Biochemist: This site mixes methionines, alanines and aromatic rings with lysines, histidines and carboxylates, so a binder has to cover greasy helical surface while accommodating the polar groups beside it. The target is the nucleotide modification associated domain-containing protein of Phascolarctobacterium faecium.

The target sequence is: MTEQEFIQAVKNKLNYIQGMFEIKNDQYSTDKDPLANFTTGARLMYGDNGFSVQYEALKAYAAKHVAHVYNNRLTGAKVQESIDDIICYFVIASVLADQELKERV

The starting 90-residue minibinder is: NKEEGQELLDEIQELAQEVSASDDEGEIEELAEEIEGLAYEFFEALGISEGEADIVIELVKQFPTPKIQVGALVLILQVYLNPKWDYFSN

The two are predicted to dock like this:
């Protein structure tokens, strides 16, 4: 694989990940809080809905995919799907980190 | 068996509520041990491999506190039982 081929493959993957988020927004309505699932999980299990606690809920939701990836070879059944889901979860984790820092004065 | 998994998850959730309400570290540790045993029964009921189950339990132990670990386990098991929850957390 050449450097240019790798860079193009990375760009294509990032576009694919963006598409996954666009599909999810359509399924969950754009009028609702896009972080509602993490807020709900945090509040339900921990009685707190701050961004740091939402991150704990996020890590729990991603753990199934992490366990699947670690228990299988790269070409194993549904391993690529789990990798892409992990990427999506950790894009959201990065957004949560941004939100936490934004609330600093 | 999805029905058996749901019954085990319901039982785990009841114990998790007891963990949340407790201030006794000994009680929390005993409840967490019981929850872990039920979680392995849950994985067996759903046909999840022992290797994957061991990794999940190890990941849970990396969460910051015993109360957070129990909450994380409940959320993880909900994802296994209802795959639509994968996108529910997003």
């Amino acid at each position: 694989m050449t450097e240019q081929e790798f860079i193009q493959a990375v760009k294509n993957k990032l576009n694919y990940i963006q598409g996954m988020f666009e599909i999810k927004n359509d399924q969950y309505s754009t009028d609702k809080d896009p972080l509602a699932n993490f807020t709900t999980g945090a509040r339900l299990m921990y009685g707190d809905n701050g961004f740091s606690v939402q991150y704990e809920a996020l890590k729990a939701y991603a753990a199934k995919h992490v366990a699947h990836v670690y228990n299988n070879r790269l070409t194993g059944a549904k391993v690529q799907e789990s990798i892409d889901d992990i990427i999506c979860y950790f894009v959201i984790a990065s957004v949560l980190a941004d939100q936490e820092l934004k609330e600093r004065v | 068996n999805k029905e058996e998994g749901q019954e085990l998850l319901d039982e785990i959730q009841e114990l998790a509520q007891e963990v949340s309400a407790s201030d006794d570290e000994g009680e929390i540790e005993e409840l967490a041990e019981e929850i872990e045993g039920l979680a392995y029964e849950f994985f067996e009921a759903l046909g999840i491999s022992e290797g994957e189950a061991d990794i999940v339990i190890e990941l849970v132990k990396q969460f910051p506190t015993p109360k957070i670990q129990v909450g994380a386990l409940v959320l993880i098991l909900q994802v296994y039982l209802n795959p639509k929850w994968d996108y529910f957390s997003n």

Structural biologist: Every structure and effect here is computed, from predictions of how the chains fit together, rather than measured.

Biochemist: The starting design is the current lead. What does G51N/A72L do, in binder helices 3 and 4?

Structural biologist: Predicted binding is greatly reduced. Gly51 grazes target Asn71, and the Ala72 backbone hydrogen-bonds to target Tyr46. The mutant cannot be placed reliably, so crowding by either larger side chain is only a guess.

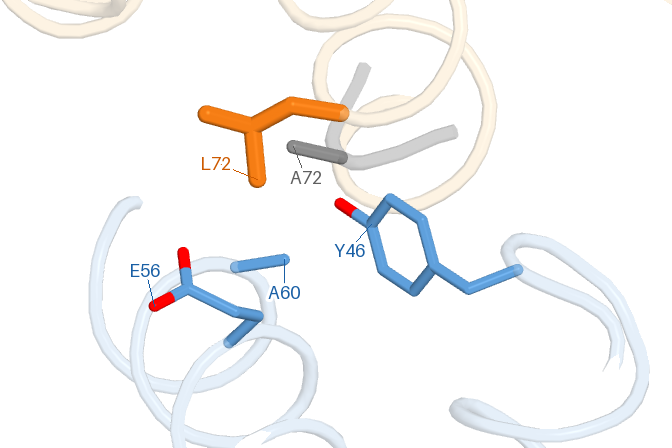
A72L near target Tyr46, Glu56 and Ala60, with the old side chain gray, the new one orange and target residues blue. In every panel, a dashed line is a polar contact in that particular model; the text goes by what most predictions agree on, which may be fewer bonds.

Biochemist: And F63Q/A72W, which also changes the loop before helix 4?

Structural biologist: The modelled interface deteriorates. Phe63 rests against target Lys59 and Ala60, whereas glutamine only brushes target Glu56. Trp72 takes over that surface and bonds to the Glu56 backbone, but the exchange apparently falls short.

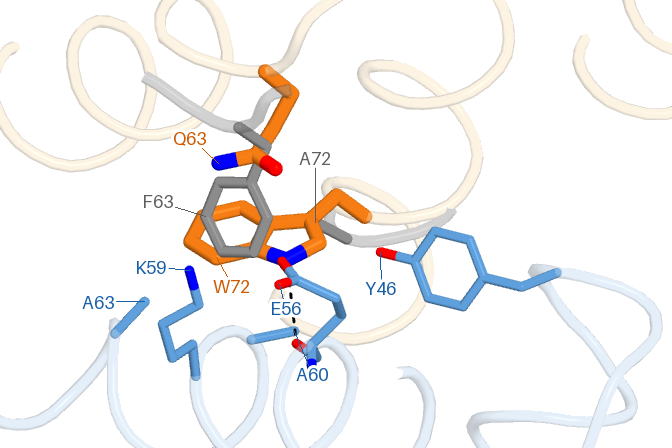
F63Q/A72W with target Tyr46, Glu56, Lys59, Ala60 and Ala63.

Biochemist: What about L59Y/I76W, in helices 3 and 4?

Structural biologist: It gives a large predicted loss. Leu59 covers target Ala63 and Val66, and Ile76 covers target Ala60 and Ala63. Alanines let helices approach closely, perhaps too closely for these rings, though the mutant has no dependable placement to show it.

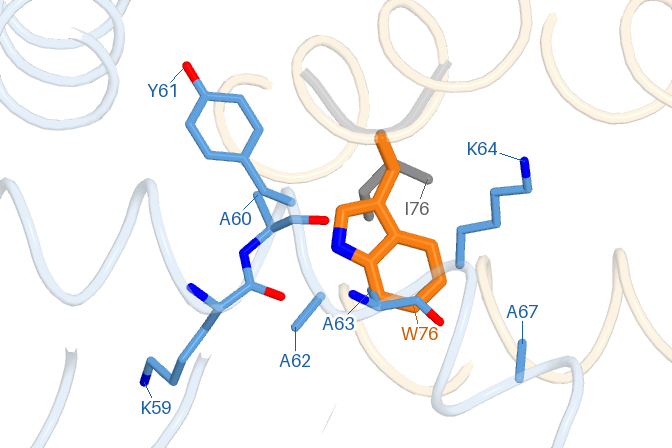
I76W laid onto the earlier design's pose, near target Ala60, Ala63 and Lys64.

Biochemist: How does Y87Q fare, in the binder's C-terminal loop?

Structural biologist: Predicted binding is essentially unchanged. Tyrosine lies against target Lys24 and Tyr28. Glutamine instead meets target Phe38 and Tyr89, with its backbone bonding to Lys24 and Tyr89. The trade seems even, and the substitution is not kept.

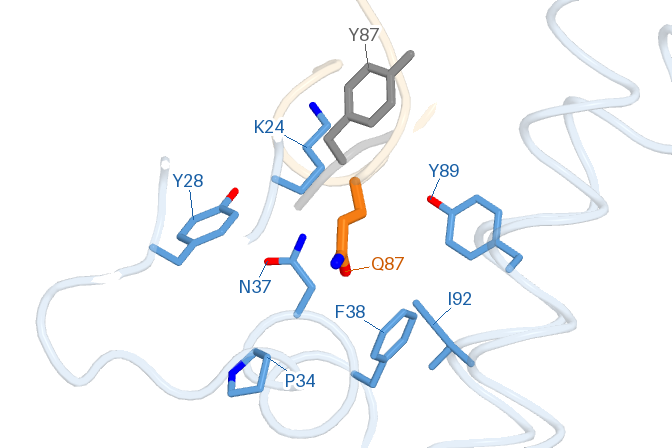
Y87Q among target Lys24, Tyr28, Phe38 and Tyr89.

Biochemist: And V79T, in helix 4?

Structural biologist: Predicted binding is improved, and this mutant becomes the current lead. Valine contacts target Tyr61 and Lys64; threonine stays against Tyr61 and bonds to Lys64 through its backbone. A similarly shaped but more polar residue may suit these neighbors. Elsewhere, binder Phe63, Ile68 and Lys84 gain contacts with target Glu56, Met45 and Asn37, respectively.

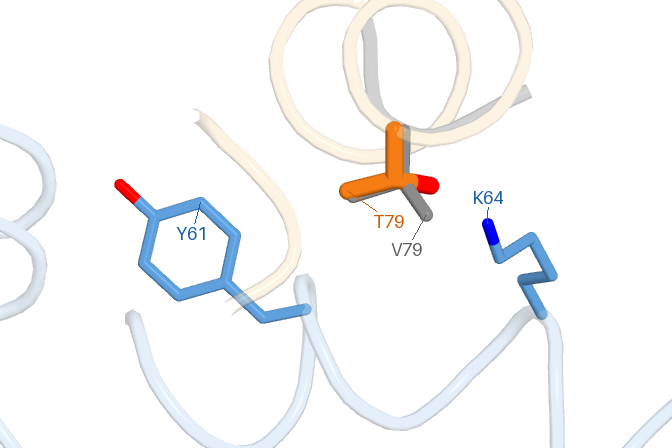
V79T beside target Tyr61 and Lys64.

Biochemist: What happens with G51Q/W85N, in helix 3 and the terminal loop?

Structural biologist: The modelled interface deteriorates sharply. Trp85 spans target Thr40, Leu44 and Tyr61, while asparagine finds no lasting partner. Position 51 stays peripheral, but neighboring Glu52 lets go of target Ala67 and His68. Either lost patch could matter.

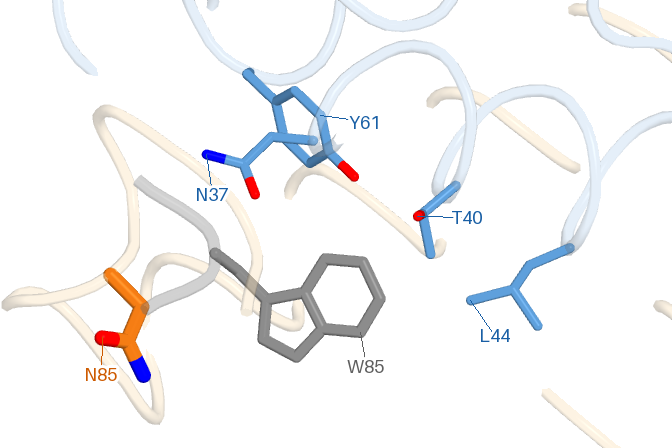
W85N with target Thr40, Leu44 and Tyr61.

Biochemist: And the two loop substitutions F63A/W85F?

Structural biologist: The predicted loss is large. Alanine gives up Phe63's contacts with target Met45, Glu56, Lys59 and Ala60. Phe85 merely skims target Tyr61, covering little of the tryptophan's patch. Both changes probably bury less nonpolar surface, but their shares cannot be separated.

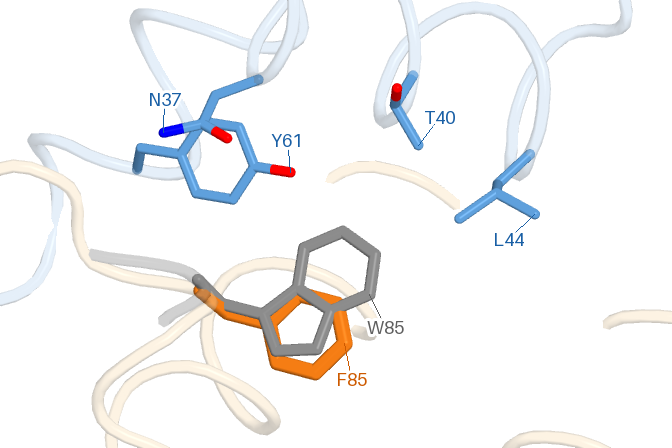
W85F near target Thr40, Leu44 and Tyr61.

Biochemist: E52R/F88K puts positive charges in helix 3 and the terminal loop. What follows?

Structural biologist: Predicted binding is strongly reduced. Arg52 keeps glutamate's packing but loses its hydrogen bond to target His68. Phe88 nestles among target residues including Phe21, Cys88, Tyr89 and Ile92; lysine abandons that packing and forms a salt bridge with target Asp85. An ion pair may be poor compensation for hydrophobic burial.

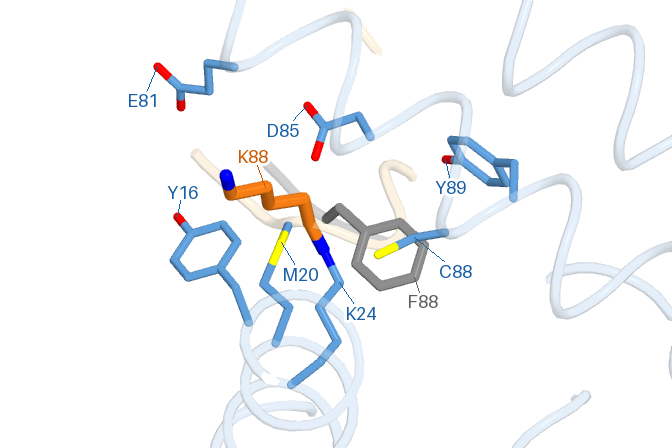
F88K with target Lys24, Asp85, Cys88 and Tyr89.

Biochemist: What of G51L/L75F, in helices 3 and 4?

Structural biologist: A large predicted loss results. Gly51 hardly meets the target, whereas Leu75 sits among target Gly41, Leu44, Met45, Ala60 and Tyr61. No trustworthy arrangement emerges for the mutant, so its contacts cannot explain the result.

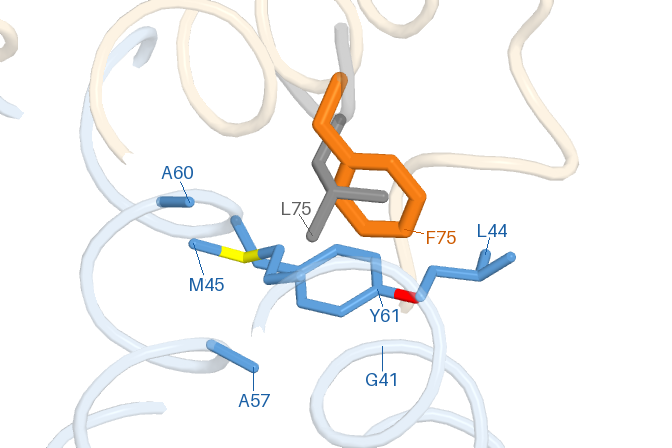
L75F, from the double mutant, near target Gly41, Met45, Ala60 and Tyr61.

Biochemist: And L75F alone?

Structural biologist: Predicted binding is again greatly reduced, so this substitution suffices. Of leucine's partners, phenylalanine retains only target Tyr61, and binder Thr79 loses its own contact with that ring. I infer that the recess cannot accommodate a broad, rigid side chain.

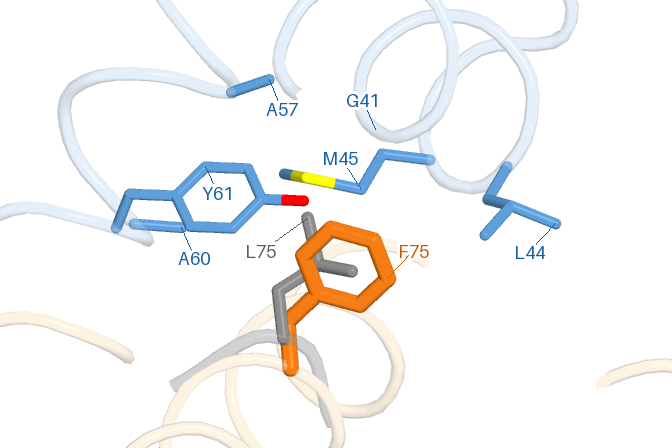
L75F with target Gly41, Leu44, Met45, Ala60 and Tyr61.

Biochemist: How does E52W/F63R compare?

Structural biologist: The modelled interface deteriorates markedly. Trp52 still touches target Ala67 and His68 but lacks glutamate's hydrogen bond. Arg63 replaces the phenyl ring's packing with a salt bridge to target Glu56, while approaching target Lys59, whose like charge may offset the attraction.

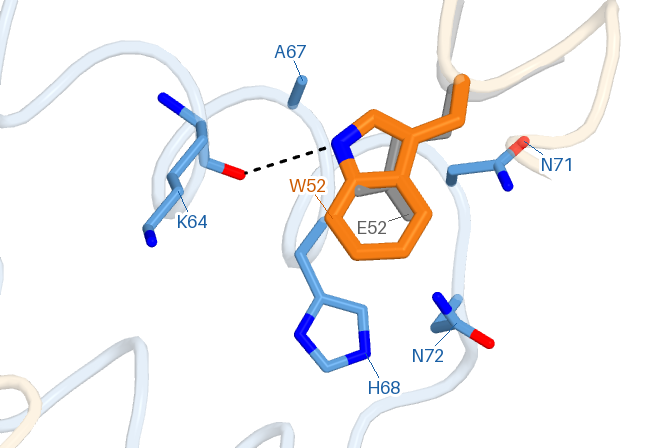
E52W beside target Ala67, His68 and Asn71.

Biochemist: What about E29R/F88M, in helix 2 and the terminal loop?

Structural biologist: This is a predicted gain, and both substitutions join the current lead. Neither residue at position 29 steadily touches the target. Met88 keeps phenylalanine's contacts with target Asp85, Cys88 and Tyr89 and bonds through its backbone to target Lys24, while binder Tyr87 picks up target Phe21. A flexible hydrophobe may help the loop settle, but the charge reversal could also contribute.

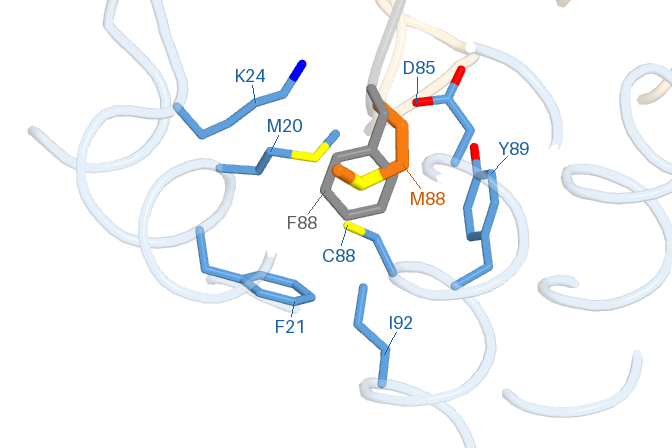
F88M among target Phe21, Lys24, Asp85, Cys88 and Tyr89.

Biochemist: And G71N/L75I, a turn apart in helix 4?

Structural biologist: The modelled interface improves, and the current lead takes both. Where glycine scarcely reaches target Met45, binder Asn71 lies against it and hydrogen-bonds to the backbones of target Leu44 and Met45. Ile75 keeps leucine's partners except Leu44. The amide's new bonds are a plausible cause, although neither substitution is tested alone.

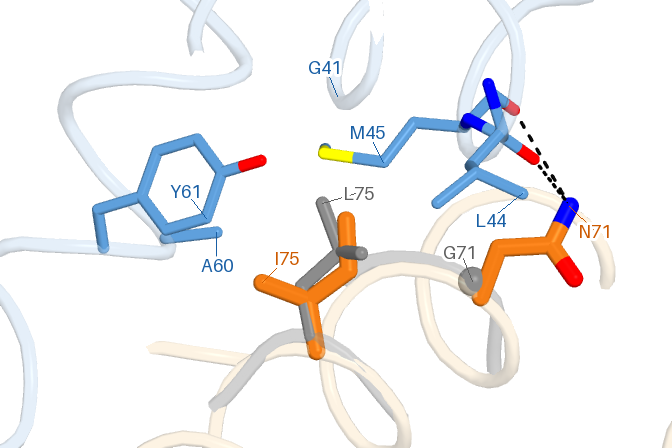
G71N/L75I with target Gly41, Leu44, Met45, Ala60 and Tyr61.

Biochemist: What does I76M/Y87Q do?

Structural biologist: Predicted binding stays about level, so the current lead stands. Methionine covers target Ala60 and Ala63 as isoleucine does. Gln87 gives up tyrosine's packing against target Lys24, Tyr89 and Ile92, but touches target Phe38 and bonds to target Asn37 and the Pro34 backbone, which may compensate.

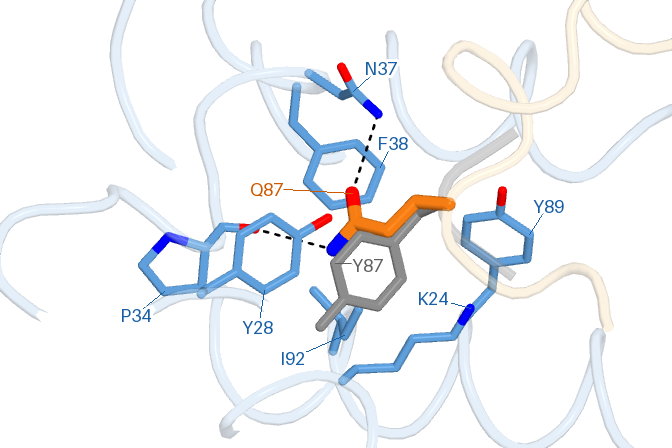
Y87Q near target Pro34, Asn37, Phe38 and Tyr89.

Biochemist: And E52Q/T79F?

Structural biologist: Predicted binding is reduced. Gln52 preserves glutamate's contacts, including the bond to target His68. Phe79 keeps target Tyr61 but loses threonine's packing and backbone bond with target Lys64. That points toward position 79, though removing the charge at 52 could matter too.

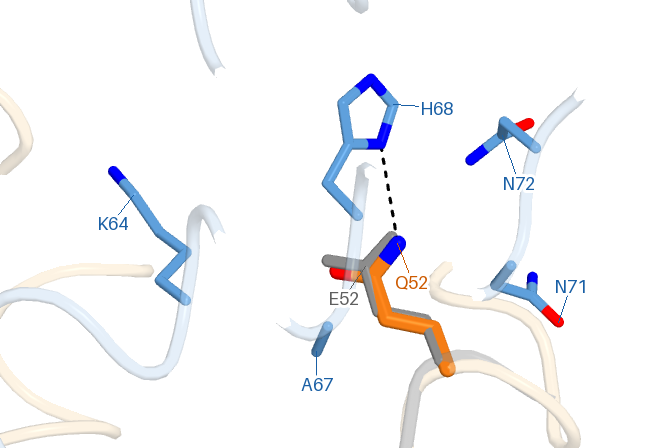
E52Q beside target Ala67, His68 and Asn71.

Biochemist: How about E52Y/Y87Q?

Structural biologist: There is a large predicted loss. Tyr52 keeps the packing but bonds to the backbone of target Lys64 instead of to His68, while Gln87 again turns toward target Asn37 and Phe38. Since Y87Q makes little difference in the earlier mutants, E52Y is the likelier cause.

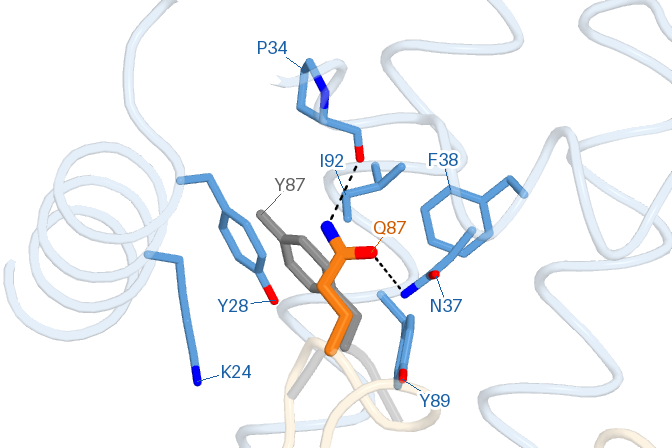
Y87Q with target Lys24, Pro34, Asn37, Phe38 and Tyr89.

Biochemist: What comes of F63R/W85F?

Structural biologist: The modelled interface deteriorates severely. Arg63 exchanges packing against target Met45, Lys59 and Ala60 for an ion pair with target Glu56, again close to positive Lys59. Phe85 loses tryptophan's contact with target Leu44 and only grazes target Tyr61. Both loops seem to surrender useful hydrophobic cover.

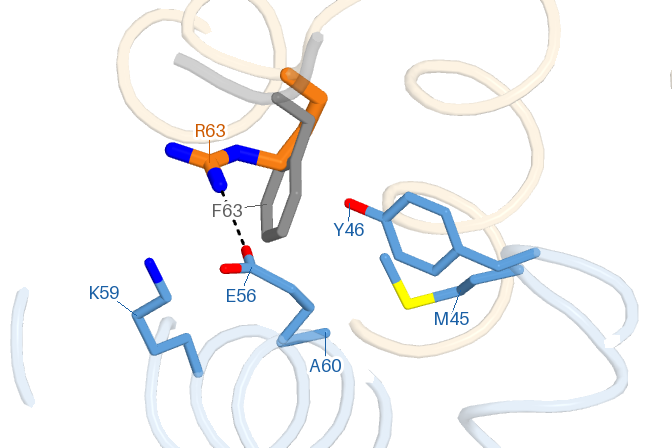
F63R among target Met45, Glu56, Lys59 and Ala60.

Biochemist: And P64K/I68W, in helix 4 and the loop before it?

Structural biologist: That brings a predicted loss. Pro64 lightly touches target Tyr46, and lysine has no stable partner. Trp68 keeps isoleucine's contact with Tyr46 and adds target Glu56, but binder Ala72 leaves target Met45. A looser loop or the added bulk could be responsible.

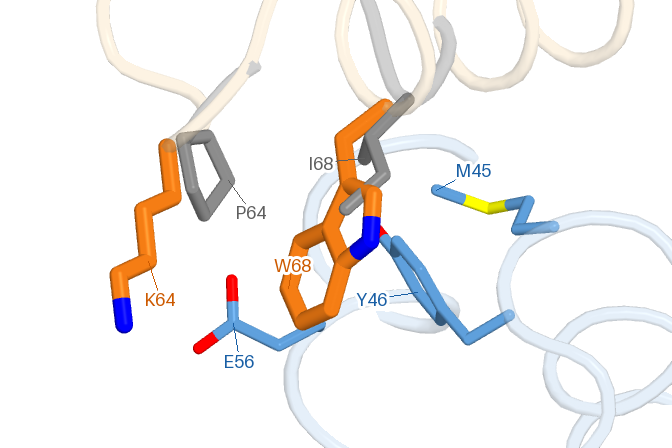
P64K/I68W near target Met45, Tyr46 and Glu56.

Biochemist: What about I76T/M88L?

Structural biologist: Predicted binding is effectively unchanged, and neither substitution is kept. Thr76 trades packing against target Ala60 and Ala63 for a hydrogen bond to the Ala60 backbone. Leu88 leaves target Cys88 and Tyr89 for target Met20, staying beside Asp85. These exchanges appear to balance.

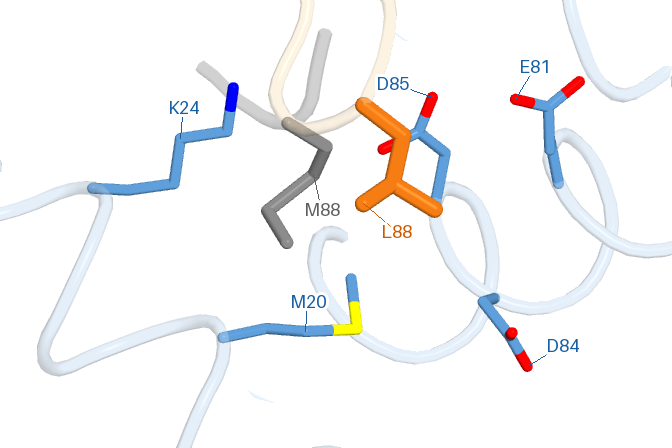
M88L near target Met20 and Asp85, with the old binder laid onto the new pose.

Biochemist: Which design is best overall?

Structural biologist: The current lead, carrying E29R/G71N/L75I/V79T/F88M. Its predicted binding is greatly improved over the start, and its interface is modelled with confidence.

Its sequence is: NKEEGQELLDEIQELAQEVSASDDEGEIRELAEEIEGLAYEFFEALGISEGEADIVIELVKQFPTPKIQVNALVIILQTYLNPKWDYMSN

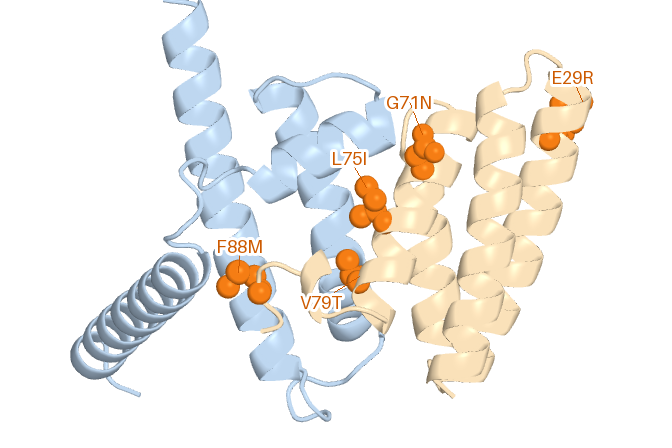
The whole final complex, with the target pale blue, the binder pale orange and side chains that differ from the start as orange spheres.

Biochemist: So what does this target want from a binder?

Structural biologist: The predictions favor compact side chains along binder helix 4. Position 75 suits a branched aliphatic residue in the recess between target Gly41, Met45, Ala60 and Tyr61, and position 79 suits threonine beside target Lys64. Single substitutions support those two preferences. With less certainty, the models favor asparagine at binder position 71, bonding to the target backbone.

Around that core, mostly on paired evidence, they favor binder Glu52 bonding to target His68, Phe63 and Trp85 supplying aromatic cover from the binder's loops, and a hydrophobe such as methionine at 88. Binder position 87 tolerates glutamine, and 76 appears to accept methionine or threonine.

The clearest thing to avoid is phenylalanine at binder position 75. The predictions also disfavor mutants that put large rings at 52, 59, 68, 72, 76 or 79, shrink Trp85, or trade hydrophobic packing at 63 or 88 for a salt bridge.